The target, a PIN-family toxin component of a toxin-antitoxin system from a Deltaproteobacteria bacterium: MLRVVADTNVYISALNFGGVPDQILALARRGRLEMFVSKRILDEIEGVLKRKFRWPPNRTRQALLAISSFATEVEPTERVAVIKQDEPDNRVLECALAAKATIVVSGDSHLRDLGSFKRIRILSPRAFLDAIEA

The starting design, a 63-residue minibinder: RIELKVEILEYDDLGFYEVKAKGYSGEAYLYKDEDDYFFFDPDDPENYQRYYIEDGRFFLRPQ

A model of the two together, with the target as the first chain:
């Protein structure tokens, strides 16, 4: 089963706008892939929902609980500083290492331009969904 | 085509552009997700509009 880490924006897009990001989360909910998160990713999701979308605390908490119901939390043990100008992207890579993930799903240009990291492929949401539905 | 004319006030590393939009007096964001730009009011985000960018200009996506 594929071991996958999605960046914060995949969750934000899925929760607020649906589309391909939501289809990816649905695969995880159905047990078609293993999805992993870290505390740092969950905290970032919470912050974005509260500050950018002004979600009330209870709604935000329910969303985080829903994510935790299908994603496995891991604690990163290695520090990554590959992307100097985007620390959240480094936190995604750290999570992927701890999870022994083979795929990172991200639409972010800095992560995408990297292409791969320590045998971890970095794919856009569309590219990932196309690859597994072929 | 319907163009959204904006002045970008601030941009963050999560893909959010805080904007001032022509014809809109409230606080607004453009959120970049791959090739889509979602225009929304943070106090009413469910009423968003989808845009695409062409030559630095934002145009409304057809429904």
């Amino acid at each position: 089963m594929l071991r996958v880490v999605a960046d914060t924006n995949v969750y934000i897009s899925a929760l607020n706008f649906g589309g391909v990001p939501d289809q990816i989360l649905a695969l995880a909910r159905r047990g078609r892939l293993e999805m992993f998160v870290s505390k740092r990713i969950l905290d970032e999701i919470e912050g974005v929902l509260k500050r950018k979308f002004r979600w009330p605390p209870n709604r935000t908490r329910q969303a985080l609980l829903a994510i935790s119901s299908f994603a496995t939390e891991v604690e990163p043990t290695e520090r990554v500083a590959v992307i100097k100008q985007d620390e959240p992207d480094n936190r995604v890579l750290e999570c992927a290492l701890a999870a022994k993930a083979t795929i990172v799903v991200s639409g972010d240009s800095h992560l995408r331009d990297l292409g791969s990291f320590k045998r971890i492929r970095i794919l856009s949401p569309r590219a990932f969904l196309d690859a597994i539905e072929a | 085509r319907i163009e959204l004319k904006v002045e970008i006030l601030e941009y963050d590393d999560l893909g959010f552009y805080e904007v001032k939009a022509k014809g809109y007096s409230g606080e607004a964001y453009l959120y970049k997700d791959e090739d889509d730009y979602f225009f929304f009011d943070p106090d009413d985000p469910e009423n968003y509009q989808r845009y695409y960018i062409e030559d630095g200009r934002f145009f409304l996506r057809p429904q």

The target site is largely helical. It offers nonpolar side chains (Ile12, Phe17, Pro21, Val48, Phe53), polar ones (Asn9, Ser13), positive charges (Lys52, Arg54, Arg59) and negative charges (Asp86, Asp108). All structures and outcomes here are computed predictions, not measurements. Each trial mutates the baseline, the best design so far.

## Trial 1: positions 16 and 45

Against the starting baseline, the variant with p.Phe16Tyr and p.Pro45Glu ranks far lower for predicted binding. Binder Phe16 originally rests against target Val48, Lys52 and Phe53, and binder Pro45 also meets Phe53. Added polarity may suit this patch poorly, but the variant cannot be placed reliably.

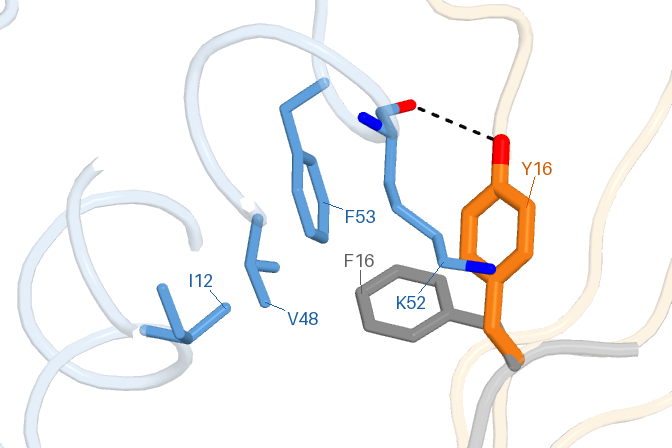
The p.Phe16Tyr mutation, old side chain gray and new orange, with target Ile12, Val48, Lys52 and Phe53 in blue. In every panel, a dashed line is a polar contact in that particular model; the text goes by what most predictions agree on, which may be fewer bonds.

## Trial 2: positions 27, 34 and 48

Combining p.Glu27Leu, p.Glu34Asp and p.Tyr48Asn greatly weakens predicted binding. The original residues respectively form a salt bridge with target Arg54 and touch target Pro125 and Phe17. Losing a charge pair and an aromatic contact could matter, though no dependable complex emerges to show it.

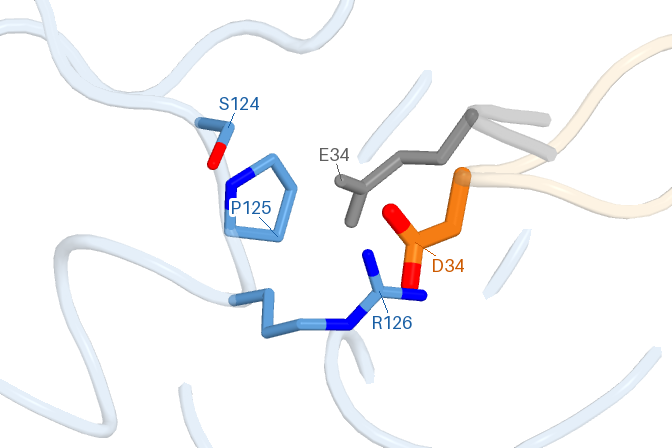
The p.Glu34Asp mutation overlaid on the baseline pose, with target Ser124, Pro125 and Arg126.

## Trial 3: positions 33 and 34

With p.Asp33Phe and p.Glu34Thr, the complex is predicted to form more readily. Binder position 33 trades a hydrogen bond to target Ser13 for packing across target Asn9, Val10, Ser13, Pro21, Gly107 and Pro125. Binder Thr34 only grazes the surface, so the ring's broad coverage is the likelier cause, although neither change is isolated. Both carry forward.

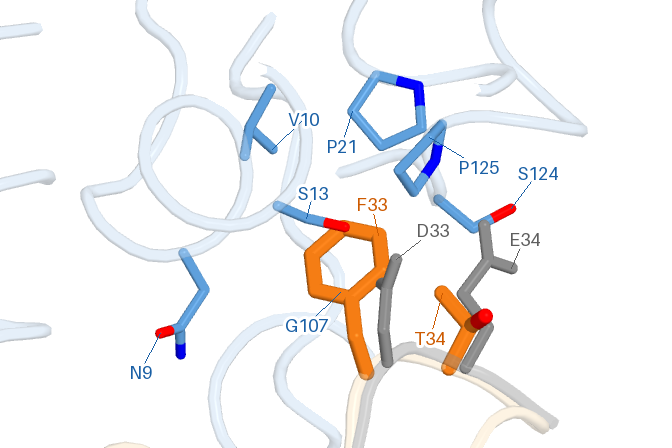
The p.Asp33Phe and p.Glu34Thr mutations, with target Ser13, Pro21, Gly107 and Pro125.

## Trial 4: positions 31, 39 and 40

The mutant carries p.Tyr31Trp, p.Phe39Leu and p.Phe40Tyr; predicted binding is enhanced. Binder Trp31 gives up tyrosine's hydrogen bonds to target Asn9 but spreads a larger ring over Asn9, Ile12, Ser13 and Phe17. Binder Tyr40 keeps the contacts with target Phe17 and Phe53 and adds a hydrogen bond to the Lys52 backbone. Binder position 39 makes no lasting contact either way. All three carry forward.

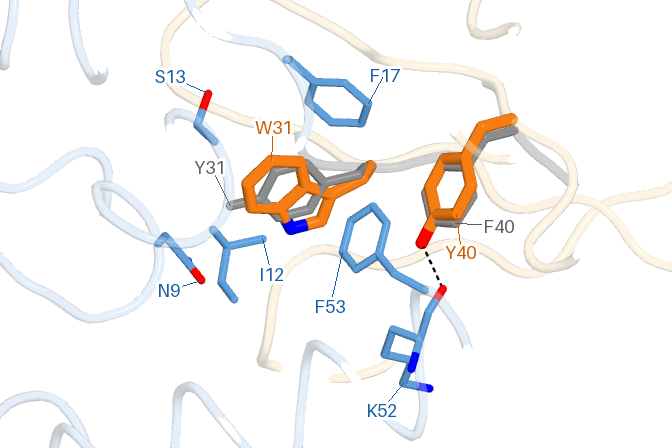
The p.Tyr31Trp and p.Phe40Tyr mutations, with target Asn9, Phe17, Lys52 and Phe53.

## Trial 5: positions 29 and 33

Against the baseline, the variant with p.Tyr29His and p.Phe33Leu ranks higher for predicted binding. Binder His29 adds a hydrogen bond to the target Lys52 backbone, while Leu33 covers a smaller patch, target Ser13, Pro21 and Gly107. Binder Trp31 now reaches target Val48 and hydrogen-bonds to Ser13. These gains may outweigh losses such as binder Asp12's salt bridge with target Lys52. Both mutations join the baseline.

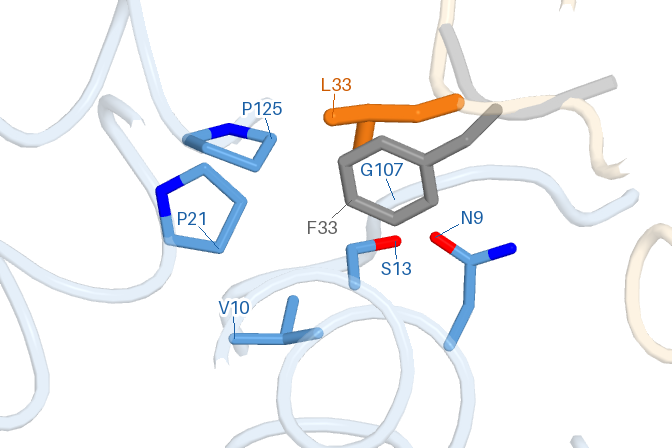
The p.Phe33Leu mutation, with target Ser13, Pro21 and Gly107.

## Trial 6: positions 34 and 46

Pairing p.Thr34Glu with p.Glu46Pro weakens predicted binding. Binder position 34 exchanges its backbone hydrogen bond with target Gly107 for bonds to Ser124 and the Arg126 backbone. Proline cannot keep the salt bridge to target Arg59, and binder Glu27 and His29 also lose their partners. The new bonds apparently fail to compensate, and the baseline stands.

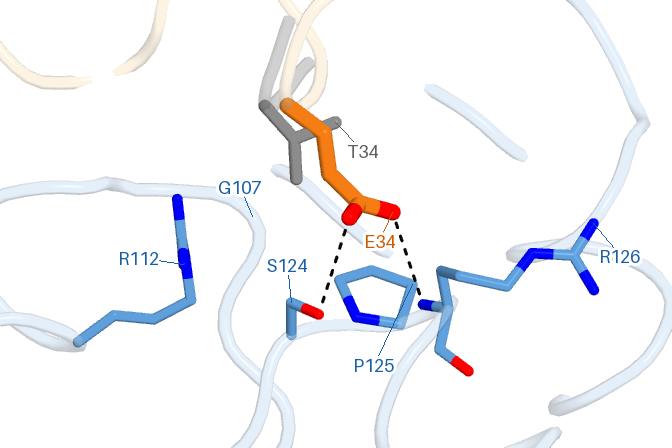
The p.Thr34Glu mutation, with target Gly107, Ser124 and Arg126.

## Trial 7: positions 31 and 33

With p.Trp31Ile and p.Leu33Tyr, the complex is expected to form far less readily. Binder Trp31 spans target Asn9, Ile12, Phe17, Val48 and Phe53, a reach that isoleucine probably cannot match. The variant's placement is uncertain, and the bulkier tyrosine may also contribute.

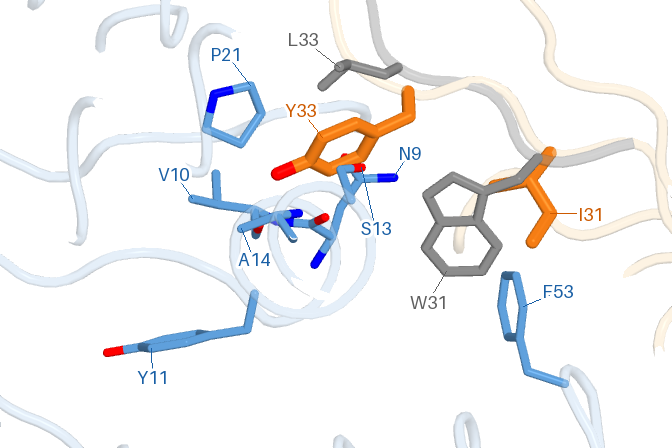
The p.Trp31Ile and p.Leu33Tyr mutations overlaid on the baseline pose, with target Asn9, Ser13, Pro21 and Phe53.

## Trial 8: positions 13 and 32

The mutant carries p.Asp13Met and p.Lys32Ile; predicted binding is sharply diminished. The first change removes a like charge near target Asp86, but the second removes the salt-bridge partner of target Asp108. That loss may dominate, although the new contacts cannot be established.

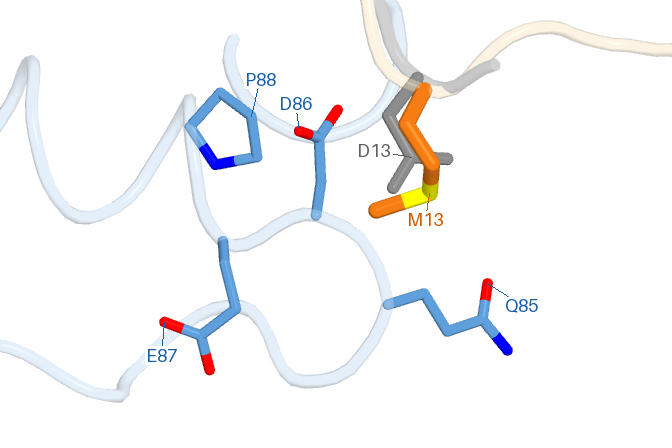
The p.Asp13Met mutation, with target Gln85, Asp86 and Pro88.

## Trial 9: positions 31 and 34

Against the baseline, the variant with p.Trp31Leu and p.Thr34Phe ranks far lower for predicted binding. Leucine lacks tryptophan's broad face and cannot hydrogen-bond to target Ser13 through its side chain, while phenylalanine may crowd target Gly107. Without a trustworthy pose, both explanations remain tentative.

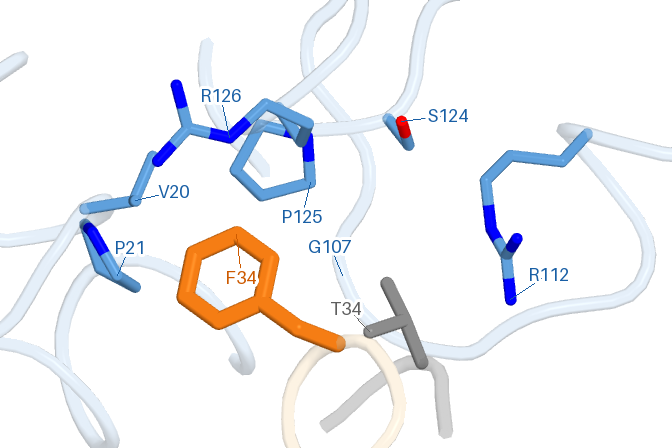
The p.Thr34Phe mutation overlaid on the baseline pose, with target Gly107, Arg112 and Pro125.

## Trial 10: positions 13 and 31

Combining p.Asp13Tyr with p.Trp31Leu severely weakens predicted binding. Again no clear arrangement emerges. Every replacement of binder Trp31 by an aliphatic residue has fared badly, suggesting that its ring matters, though each comes with another mutation.

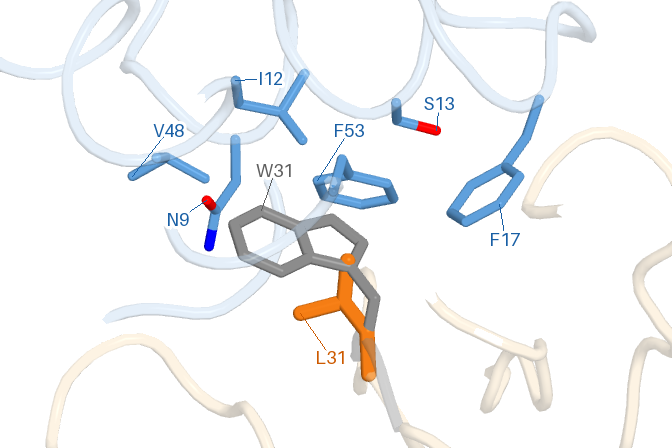
The p.Trp31Leu mutation, with target Ile12, Ser13, Phe17, Val48 and Phe53.

## Trial 11: positions 13 and 46

With p.Asp13Asn and p.Glu46Arg, the modelled complex forms much less readily. Binder Asn13 removes the like charge near target Asp86 and hydrogen-bonds to the Gln85 backbone, which looks helpful. The likelier cost is binder Arg46, whose reversed charge abolishes the salt bridge with target Arg59.

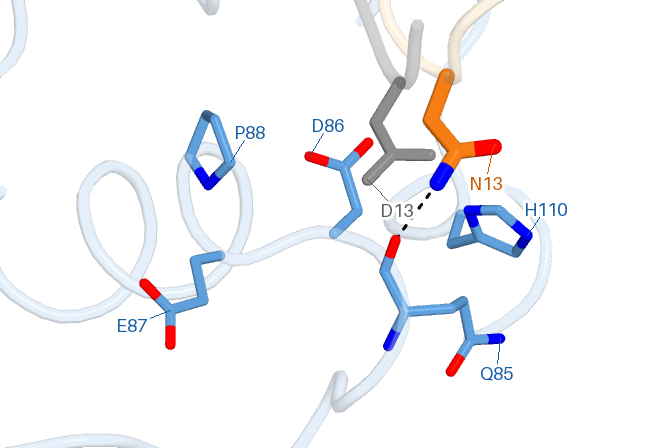
The p.Asp13Asn mutation, with target Gln85 and Asp86.

## Trial 12: positions 33, 38 and 40

The mutant carries p.Leu33Tyr, p.Phe38Leu and p.Tyr40His; predicted binding is greatly diminished. Binder Tyr33 gains a hydrogen bond to the target Gly18 backbone, and Leu38 still meets target Phe17. However, binder His40 loses target Phe17 and the Lys52 backbone bond, and links to target Gly107 and Asp108 break. The cost may therefore be spread across the interface.

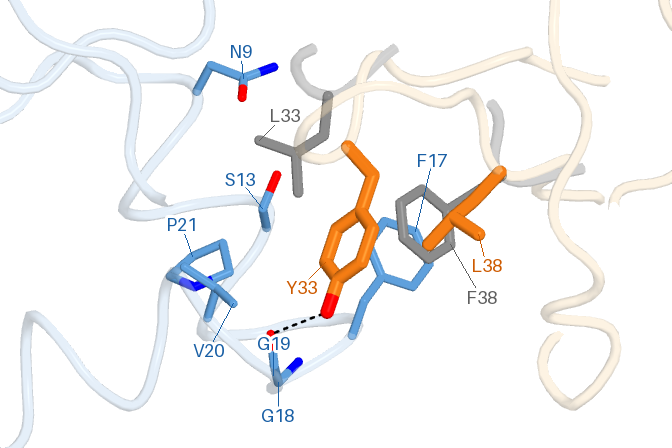
The p.Leu33Tyr and p.Phe38Leu mutations, with target Ser13, Phe17, Gly18 and Pro21.

## Trial 13: positions 40 and 42

Against the baseline, the variant with p.Tyr40Glu and p.Pro42Met ranks far lower for predicted binding. A carboxylate replaces the ring beside target Phe17 and Phe53, and a flexible residue replaces the proline against target Arg54. Charge on an aromatic patch is plausibly costly, but the variant's pose is unresolved.

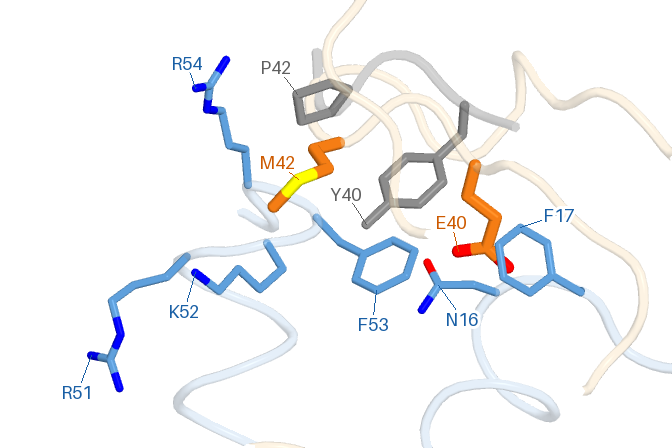
The p.Tyr40Glu and p.Pro42Met mutations overlaid on the baseline pose, with target Phe17, Phe53 and Arg54.

## Trial 14: positions 34 and 40

Pairing p.Thr34Tyr with p.Tyr40Gln greatly weakens predicted binding. Glutamine can form hydrogen bonds but offers no ring to target Phe17 and Phe53, while tyrosine adds bulk near target Gly107. Either could be responsible, and no reliable structure distinguishes them.

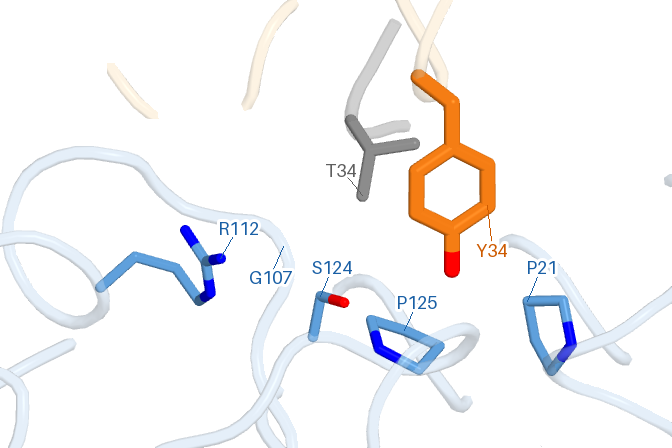
The p.Thr34Tyr mutation, with target Gly107, Arg112 and Pro125.

## Trial 15: positions 33 and 40

With p.Leu33Phe and p.Tyr40Phe, the complex is predicted to form far less readily. Binder Phe33 regains its wide footprint, but Phe40 lacks the hydroxyl for the target Lys52 backbone, and binder Leu14 and Lys32 lose backbone hydrogen bonds to target Asn9. Both phenylalanines belong to the improved design of trial 3, so a residue can serve an early baseline and still fall short of later alternatives.

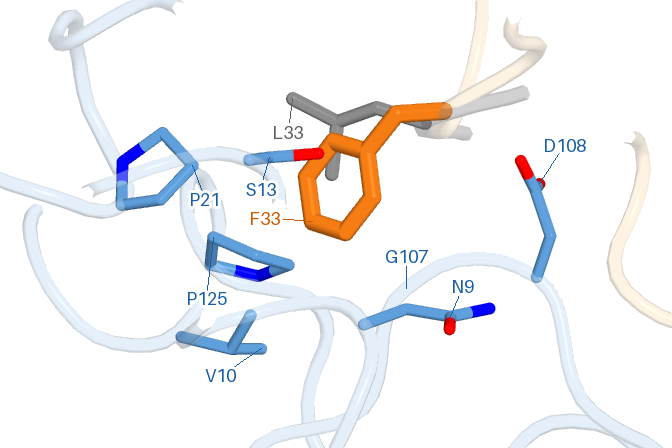
The p.Leu33Phe mutation, with target Asn9, Val10, Pro21 and Pro125.

## Trial 16: positions 15, 16 and 27

The mutant carries p.Gly15Phe, p.Phe16Trp and p.Glu27Gln; predicted binding is sharply diminished. Larger residues may not fit beside target Asn9, Asp108 and Lys52, and neutral glutamine cannot form the salt bridge with target Arg54. The modelled complex is too uncertain to confirm either idea.

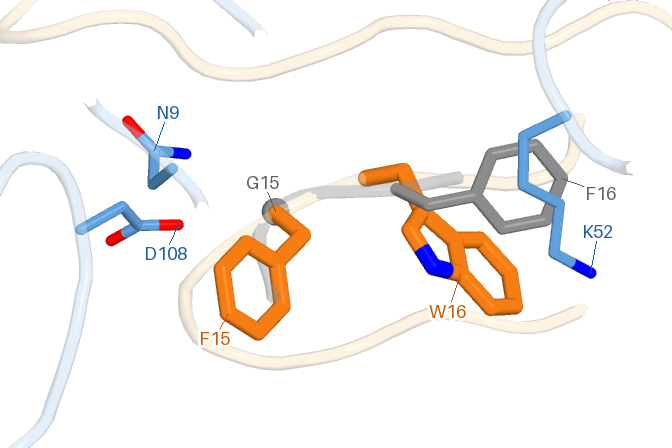
The p.Gly15Phe and p.Phe16Trp mutations overlaid on the baseline pose, with target Asn9, Lys52 and Asp108.

## Trial 17: positions 27 and 29

Against the baseline, the variant with p.Glu27Asp and p.His29Met ranks far lower for predicted binding. Binder Asp27 keeps its charge yet loses target Arg54, presumably because it is too short. Binder Met29 only brushes target Lys52, without the backbone hydrogen bond, and binder Trp31 loses its bond to target Ser13.

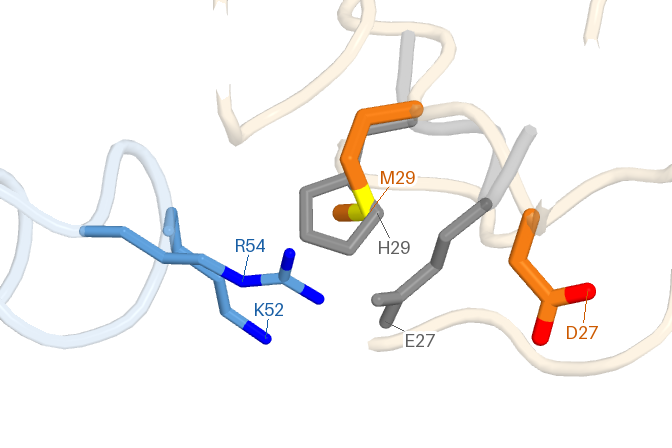
The p.Glu27Asp and p.His29Met mutations, with target Lys52 and Arg54.

## Trial 18: positions 34 and 43

Combining p.Thr34Val with p.Asp43Leu greatly weakens predicted binding. Binder Val34 preserves the backbone bond with target Gly107, but Leu43 loses the salt bridge to target Arg54, and binder Lys32 loses its own to target Asp108. These broken charge pairs are a plausible cause.

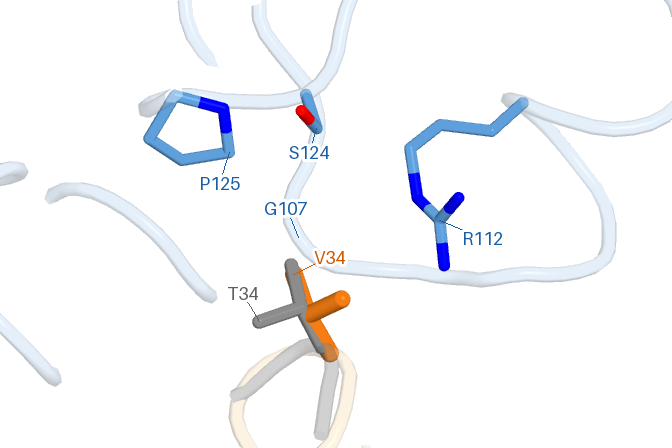
The p.Thr34Val mutation, with target Gly107 and Arg112.

## The resulting design

The best design comes from trial 5 and ranks far above the start for predicted binding: RIELKVEILEYDDLGFYEVKAKGYSGEAHLWKLTDDYFLYDPDDPENYQRYYIEDGRFFLRPQ

Relative to the start, it carries p.Tyr29His, p.Tyr31Trp, p.Asp33Leu, p.Glu34Thr, p.Phe39Leu and p.Phe40Tyr.

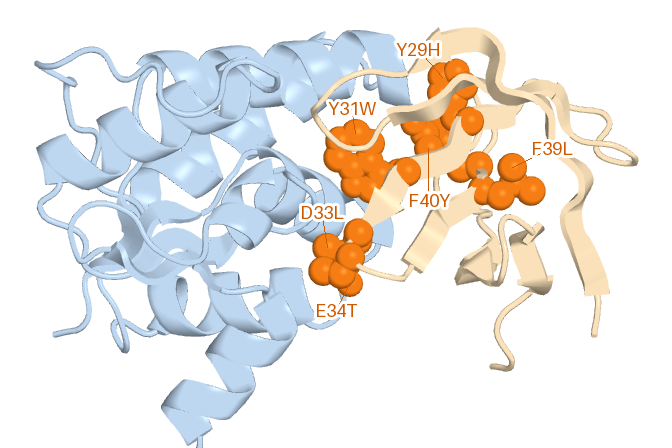
The whole final complex, target pale blue and binder pale orange, with side chains that differ from the start as orange spheres.

Because mutations always come in groups, preferences at single positions are inferences. The predictions favor an aromatic center on the binder: Trp31 across the target's nonpolar patch, Tyr40 against target Phe17 and Phe53, and Phe38 and Tyr48 beside target Phe17. They also favor hydrogen-bond donors at binder positions 29 and 40 for the target Lys52 backbone, a moderately sized hydrophobic residue at 33, and a compact residue at 34 beside target Gly107.

Around this center, the predictions favor complementary charges: binder Glu27 and Asp43 for target Arg54, binder Glu46 for target Arg59, and binder Lys32 for target Asp108. They argue against shortening, neutralizing or reversing those charged side chains, removing the rings at binder positions 31 and 40, and adding bulk at 15, 16 or 34.